# Sequence variants of a nanobody designed against a TnsA endonuclease N-terminal domain-containing protein

The target is a TnsA endonuclease N-terminal domain-containing protein from Eubacteriales.

Target sequence: MEKANLKAREYRFFSQKNQKMICLHSEQALAYARYLEDRLWVAAYEACVPLELTDQIDPWGIRPLYFKTAWVSDFHLVYTDGKQAVRELVRLEDLKKQAIIERLELSRRYWMGVAFSHPVEWKVEVVDYKKSL

Starting nanobody, numbered sequentially along the chain: EVQLQASGGGLVQPGGSLRLSCAASGITSSIVGMSWYRQAPGKQREVVATIWINGDTYYQDSVEGRFTISRDMAKNTVYLQMNSLKPEDTAVYFCNALDFSRGAHEYWGQGTQVTVSS

Predicted starting complex, target first:
Amino acid sequence: MEKANLKAREYRFFSQKNQKMICLHSEQALAYARYLEDRLWVAAYEACVPLELTDQIDPWGIRPLYFKTAWVSDFHLVYTDGKQAVRELVRLEDLKKQAIIERLELSRRYWMGVAFSHPVEWKVEVVDYKKSL
Amino acid sequence: EVQLQASGGGLVQPGGSLRLSCAASGITSSIVGMSWYRQAPGKQREVVATIWINGDTYYQDSVEGRFTISRDMAKNTVYLQMNSLKPEDTAVYFCNALDFSRGAHEYWGQGTQVTVSS
Repeated sequence: MEKANLKAREYRFFSQKNQKMICLHSEQALAYARYLEDRLWVAAYEACVPLELTDQIDPWGIRPLYFKTAWVSDFHLVYTDGKQAVRELVRLEDLKKQAIIERLELSRRYWMGVAFSHPVEWKVEVVDYKKSL
Repeated sequence: EVQLQASGGGLVQPGGSLRLSCAASGITSSIVGMSWYRQAPGKQREVVATIWINGDTYYQDSVEGRFTISRDMAKNTVYLQMNSLKPEDTAVYFCNALDFSRGAHEYWGQGTQVTVSS
């Protein structure tokens, strides 16, 4: 989960599942997208998904500035049976950082509570900075 | 704006066939799949079949082997061929498009009635 206007290196490739060029902003995101392309039951996905925060999200335990920040989730995907999931990528070294824990909790509250009319499976994916998935 | 126009419903005897059509306009590159749903009286709306943008298909168990979803890319039209119809297939059928821009957003067509009765 990243800031929406983060200036970062761009990686582009043609997605067979989405039938279009997609743009990714880290090696970890590129590796995860390639992993998704190989999953038989993943039908389609979007990367860098903008969050539309509202006052209805419970702010407890999350720093107030985060509700005034434009965020993107890493991946939103749909399975071949139509069920949906969100995946937030995090490096192993970042798991203990309070700022990252609060970003992940904001994402979880958004996707589970206020953003959808139906359930979305939300999970964190721990990715190795130096390893292709 | 994505707009969906469903047609092809009607009254048919058990064992008969119908072909539903869903003409789409305003399609964008963020549309990743189109589906048929149905809703019988007193029941929840349920997915019947889906065609994904890469060509993969999905069917509900109760219709697999009897129903076929297909598309005409040039006409932006999705079809549901319904064969060997049964009274339990009686429902209002809805066309749906899934837009993966800015999370997930669904577009719905008007329902078309399918009635299977002797």

All structures and all effects of sequence changes are computed predictions, not measurements.

1. The binder with arginine 102 changed to glycine, in CDR3, is predicted to bind far more avidly than the starting template. Arg102 forms a salt bridge with target Glu52. The mutant gives this up, and the backbones of binder Gly102 and Gly103 both gain hydrogen bonds to target Glu46. Glycine is small and flexible, which probably lets the loop bring its main chain up to Glu46. This mutant becomes the template, the design on which further swaps are made.

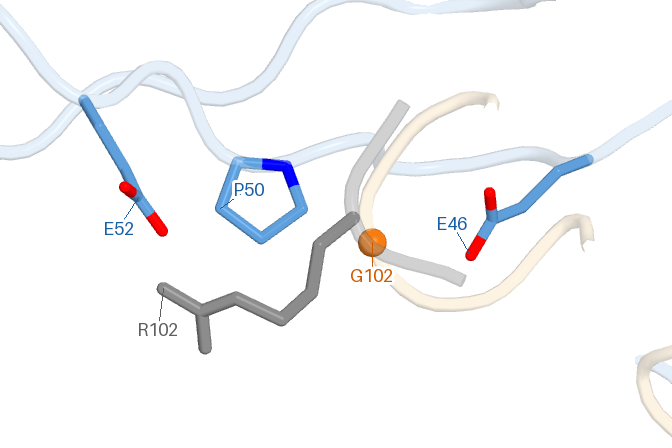
Arginine 102 (gray, old) to glycine (orange, new), with target Glu46, Pro50 and Glu52 in blue. Each close-up shows one of several predicted models, with close polar atoms joined by dashes; a bond that most other predictions lack is treated as absent in the text.

2. The binder is altered by two swaps, serine 30 to glycine in CDR1 and leucine 98 to threonine in CDR3. Its predicted grip on the target is thereby greatly loosened. Ser30 grazes target Lys20 and Leu98 rests against target Val78, whereas neither replacement keeps a stable contact. The shorter, more polar threonine may cover the valine poorly, and glycine may make CDR1 too mobile, but the two effects cannot be separated. The template is unchanged.

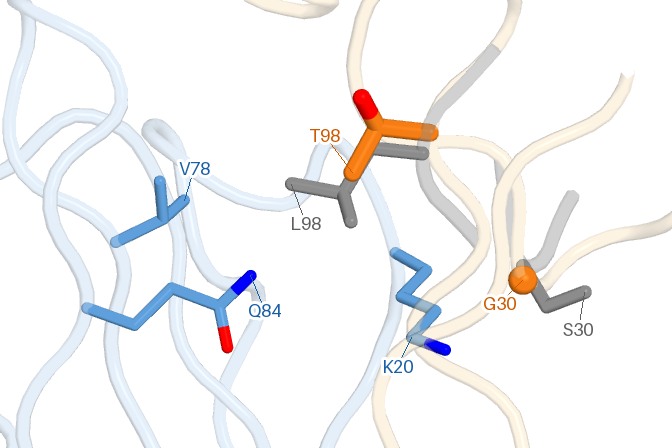
Leucine 98 to threonine and serine 30 to glycine, with target Lys20, Val78 and Gln84.

3. The mutant with tryptophan 52 changed to tyrosine, in CDR2, shows a loss in computed affinity. Trp52 lies against target Ala43, Val78, Thr80 and Gly82 and hydrogen-bonds to the Thr80 backbone. Tyrosine keeps that bond and adds others to the backbones of target Tyr79 and Gly82, but no longer packs against Gly82. The broad indole surface therefore seems to be worth more here than extra polar contacts. Trp52 is retained.

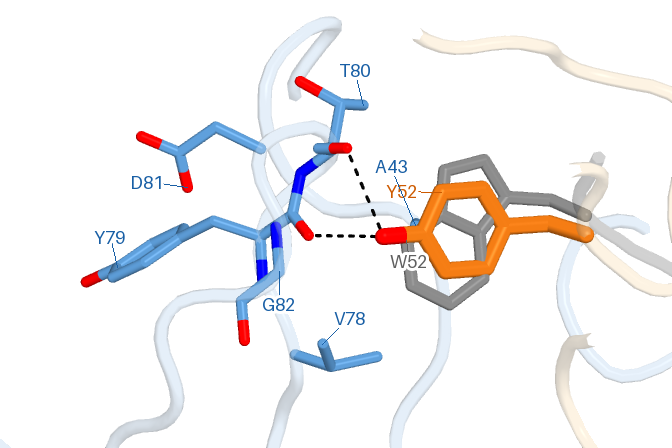
Tryptophan 52 to tyrosine, with target Ala43 and the stretch from Val78 to Gly82.

4. In the mutant combining tryptophan 52 to serine with tyrosine 58 to lysine, both in CDR2, the modelled interaction is severely weakened. In the template, Tyr58 leans on target Thr80 and Asp81, next to the patch covered by binder Trp52. The mutant cannot be placed reliably on the target, so its contacts are unknown. Removing both rings plausibly strips away much of the packing around this target loop. Neither swap is kept.

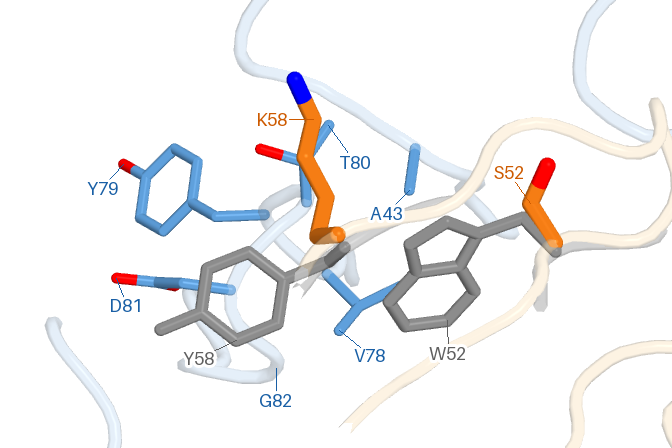
Tryptophan 52 to serine and tyrosine 58 to lysine, laid onto the template's pose, with target Ala43 and Val78 to Gly82.

5. The binder with tyrosine 58 changed to asparagine is expected to bind much less avidly than the template. Asn58 still meets target Thr80 but no longer reaches Asp81. Binder Trp52 also loses its hydrogen bond to target Thr80 and its contact with Gly82, although binder Asn54 gains a contact with target Gln19. The ring at position 58 may thus both cover the target loop and steady the nearby tryptophan. The template keeps Tyr58.

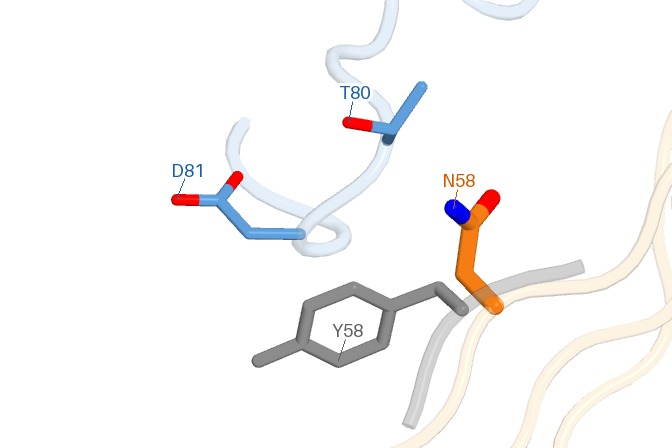
Tyrosine 58 to asparagine, with target Thr80 and Asp81.

6. CDR1 is altered by serine 30 to arginine and valine 32 to proline, and the binder's predicted hold is loosened sharply. In the template, Ser30 lies at the edge of target Lys20 and Val32 sits against target Ala44. No dependable arrangement emerges for the mutant complex. Arginine could be repelled by the lysine, and proline could distort the binder's backbone, but neither explanation is tested alone. Both swaps are discarded.

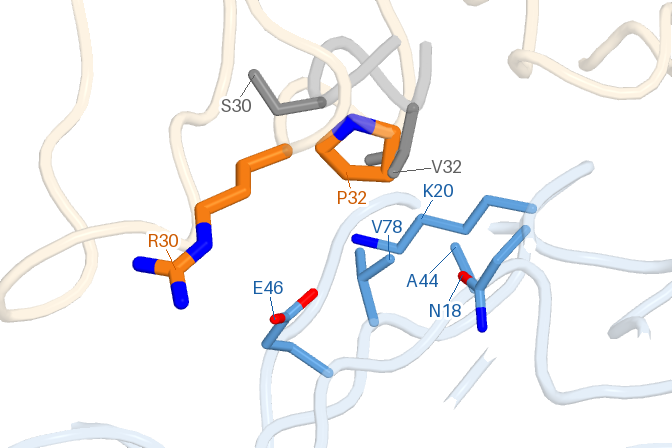
Valine 32 to proline and serine 30 to arginine, with target Asn18, Lys20, Ala44 and Glu46.

7. Asparagine 54 to histidine in CDR2, together with phenylalanine 100 to histidine in CDR3, gives a gain in predicted affinity. His54 keeps the asparagine's contact with target Lys17, extends to Ala43, and hydrogen-bonds to the backbone of each. His100 gives up the phenylalanine's contacts with target Leu77 and Val78, but stays against Tyr45, Glu46 and His76 and adds a hydrogen bond to His76. Binder Ala104 also comes to touch target Gln84. A ring that can both pack and hydrogen-bond appears to suit these partly polar surfaces, though either swap could account for the gain. This mutant becomes the template.

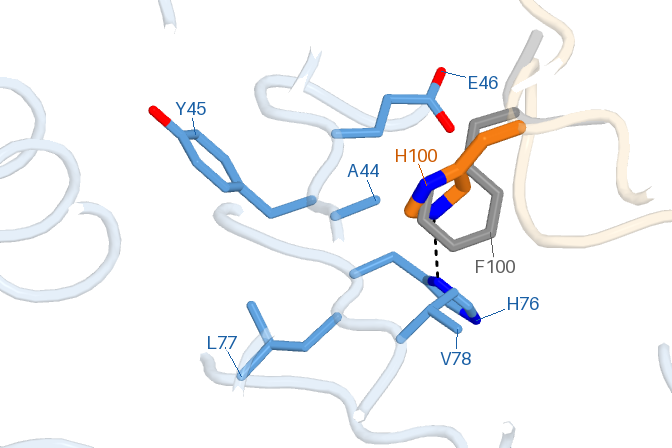
Phenylalanine 100 to histidine, with target Tyr45, Glu46, His76, Leu77 and Val78.

8. In the mutant carrying serine 101 to tyrosine and glycine 103 to histidine, both in CDR3, the computed interaction is greatly weakened. Ser101 only brushes target Glu46, while Gly103 bonds to it through the backbone. The mutant's position on the target is too uncertain for contacts to be assigned. One or both bulky side chains may keep the loop from adopting the shape that fits against Glu46. The template stands.

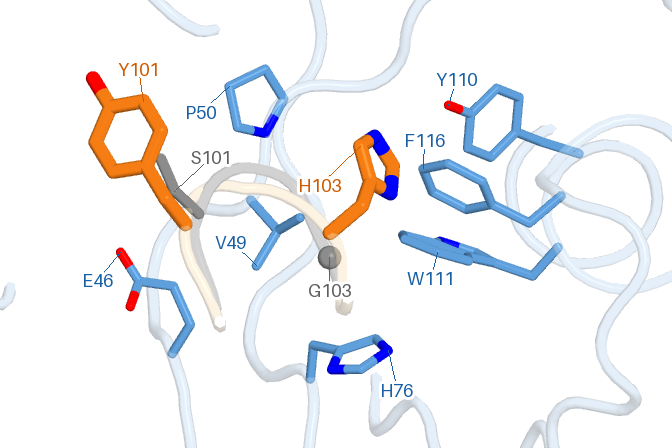
Glycine 103 to histidine and serine 101 to tyrosine, with target Glu46, Val49, His76 and Trp111.

9. The binder with histidine 100 changed to tyrosine and alanine 104 to methionine, both in CDR3, is predicted to bind less avidly than the template. Tyr100 keeps the histidine's partners and adds packing with target Ala44 and hydrogen bonds to target Lys20 and the His76 backbone. Met104 lies against target His76 and Trp111 instead of Gln84, while binder Glu106 and Trp108 reach target Gln84 and His118, respectively. However, binder His54 loses its bond to target Lys17 and its packing with Ala43. The new contacts may come at the expense of CDR2, but they do not clearly explain the result. Neither swap is carried forward.

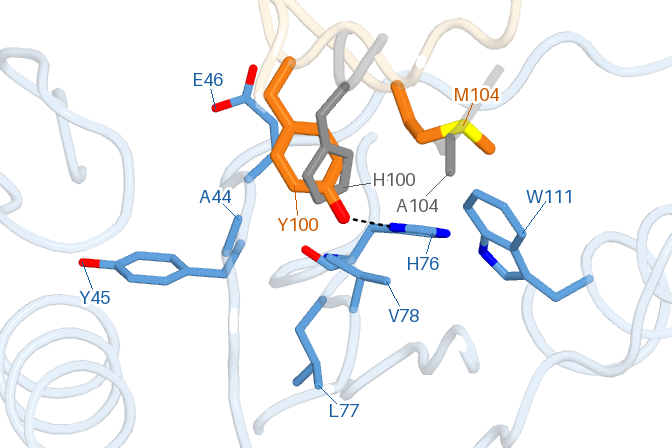
Histidine 100 to tyrosine and alanine 104 to methionine, with target Ala44, Tyr45, Glu46, His76 and Trp111.

10. The binder is altered by isoleucine 53 to phenylalanine in CDR2 and histidine 100 to leucine in CDR3. Its modelled grip becomes far looser. In the template, Ile53 rests on target Asn18 and Gln19, and His100 bonds to target His76. The mutant has no trustworthy binding geometry. Leucine cannot make a side-chain hydrogen bond, and phenylalanine may be too large for its site, so either could contribute. The template is unchanged.

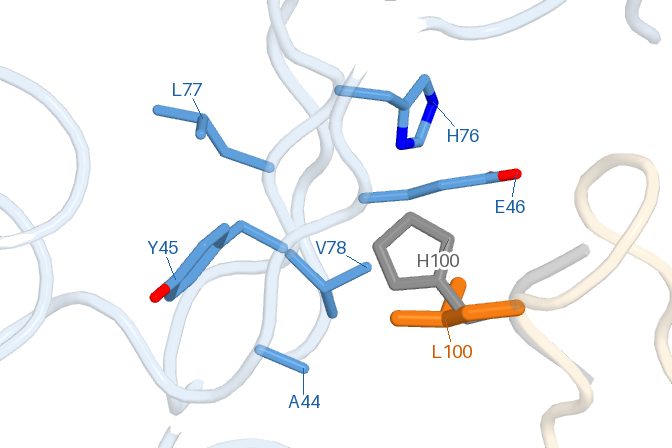
Histidine 100 to leucine, laid onto the template's pose, with target Tyr45, Glu46 and His76.

11. Tyrosine 58 to histidine, in CDR2, brings essentially no change in predicted affinity. His58 lies against target Thr80 and Asp81, as the tyrosine does. Taken with the asparagine mutant, this suggests that the position needs a flat aromatic ring and can do without the tyrosine hydroxyl. With no clear advantage to the swap, Tyr58 stays in the template.

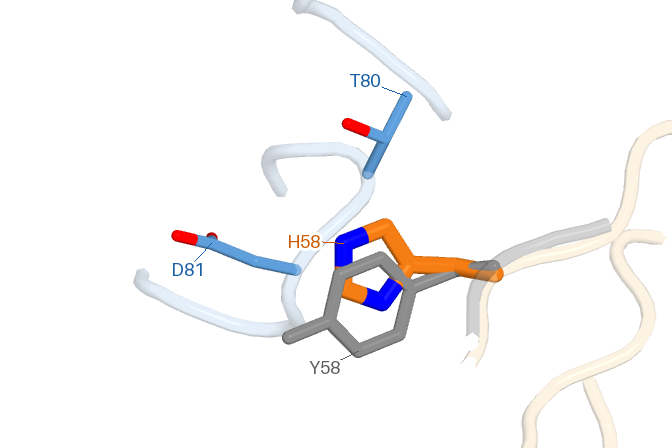
Tyrosine 58 to histidine, with target Thr80 and Asp81.

12. In the serine 30 to threonine mutant, the predicted interaction is weakened by a large margin. This CDR1 residue loses its faint contact with target Lys20, and the interface shifts elsewhere. Binder His54 loses its bond to target Lys17 and its packing with Ala43, and binder Ala104 moves from target Gln84 to His76. New hydrogen bonds join the binder's His100 backbone to target Lys20 and its His105 to target Glu52. The branched side chain may disturb how the loops are seated, although the local contacts hardly explain so large an effect. Ser30 is retained.

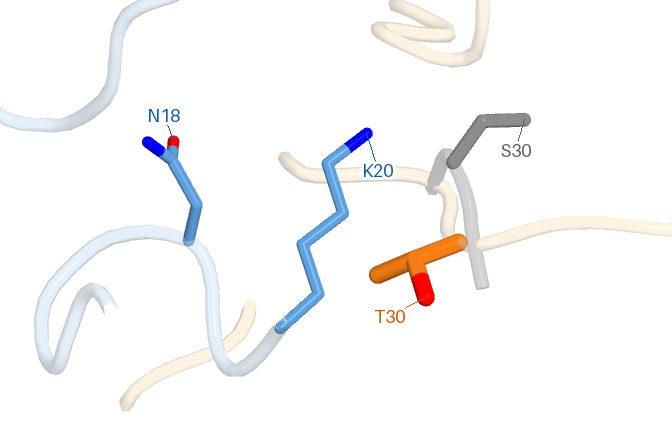
Serine 30 to threonine, with target Asn18 and Lys20.

13. The binder with tryptophan 52 changed to tyrosine in CDR2 and leucine 98 to proline in CDR3 is expected to bind far less avidly than the template. Both original residues contact target Val78, and the mutant cannot be positioned with confidence. Tyr52 alone is unfavorable on an earlier template, and proline may add to that cost by constraining the base of CDR3. Both swaps are dropped.

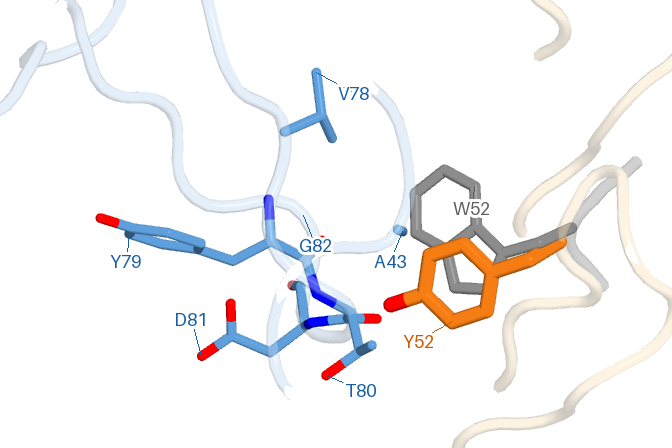
Tryptophan 52 to tyrosine, laid onto the template's pose, with target Ala43 and Val78 to Gly82.

14. Serine 101 to arginine with alanine 104 to leucine, both in CDR3, yields a gain in computed affinity. Arg101, like the serine, only skims target Glu46. Leu104 keeps the alanine's contact with target Gln84 and also reaches Val78, which binder Leu98 ceases to touch. Hydrophobic packing by Leu104 is a plausible source of the gain, but a contribution from Arg101 cannot be excluded. This mutant becomes the template.

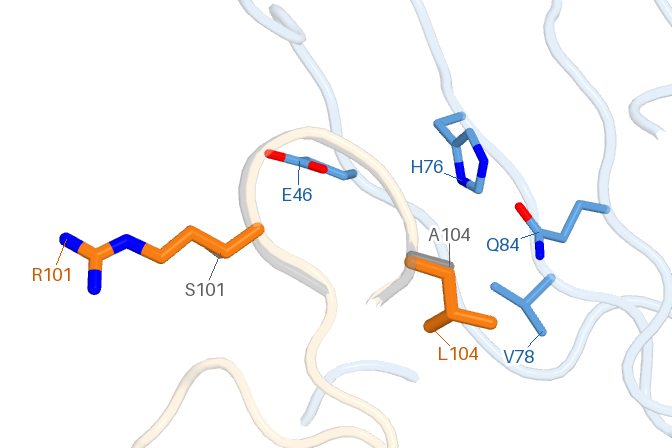
Alanine 104 to leucine and serine 101 to arginine, with target Glu46, His76, Val78 and Gln84.

15. The binder is altered by leucine 104 to tyrosine, and its predicted grip is thereby greatly loosened. Tyr104 keeps target Gln84 but leaves Val78 for His76, Phe116 and His118, while binder Leu98 and His100 pick up contact with Val78. The wider reach brings no net benefit, perhaps because the rigid, more polar ring fits the space beside target Val78 and Gln84 less well than an aliphatic side chain. The template keeps Leu104.

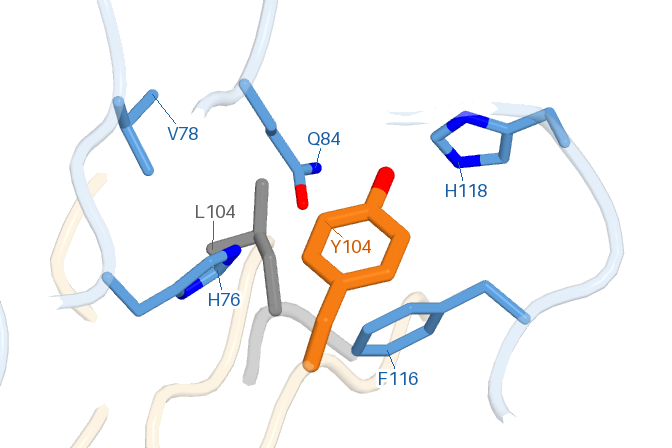
Leucine 104 to tyrosine, with target His76, Val78, Gln84, Phe116 and His118.

The best design overall is mutant 14, which carries asparagine 54 to histidine, phenylalanine 100 to histidine, serine 101 to arginine, arginine 102 to glycine and alanine 104 to leucine. Its interface is modelled with confidence, and it is predicted to bind far better than the starting nanobody.

Final sequence: EVQLQASGGGLVQPGGSLRLSCAASGITSSIVGMSWYRQAPGKQREVVATIWIHGDTYYQDSVEGRFTISRDMAKNTVYLQMNSLKPEDTAVYFCNALDHRGGLHEYWGQGTQVTVSS

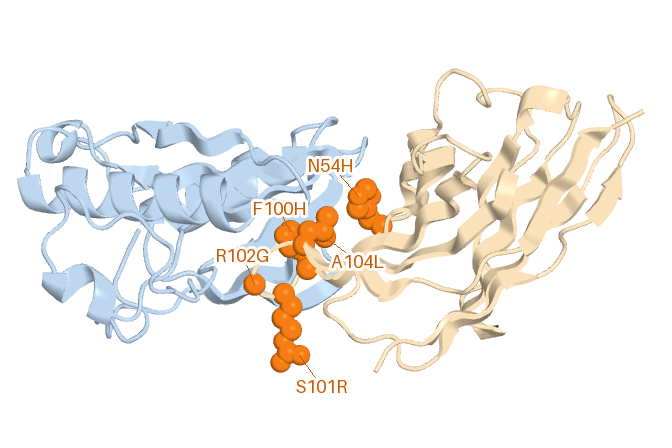
The final complex, with the target in pale blue, the binder in pale orange and the side chains that differ from the start as orange spheres.

The predictions favor a binder that covers the target's Val78 to Gly82 segment with aromatic rings: tryptophan at binder position 52, and tyrosine or histidine at 58. In CDR3 they favor glycines at 102 and 103, whose backbones bond to target Glu46, with Gly102 giving the one large gain traceable to a single swap. Histidines at 54 and 100, tested as a pair, combine packing with hydrogen bonds to target Ala43 and His76, respectively. Leucine at 104, introduced alongside Arg101, covers target Val78 and Gln84. The interface is completed by binder Val32 on target Ala44, binder Ile53 on target Asn18 and Gln19, and a hydrogen bond from binder Glu106 to target His118, none of them tested alone.

The predictions disfavor smaller side chains at binder position 52, asparagine at 58, tyrosine at 104 and even the conservative threonine at 30. On the evidence of paired swaps only, they also disfavor proline at 32 or 98, leucine or tyrosine at 100, and rings at 101 and 103. Additional contacts do not by themselves improve predicted binding, particularly when existing CDR2 contacts are lost in exchange.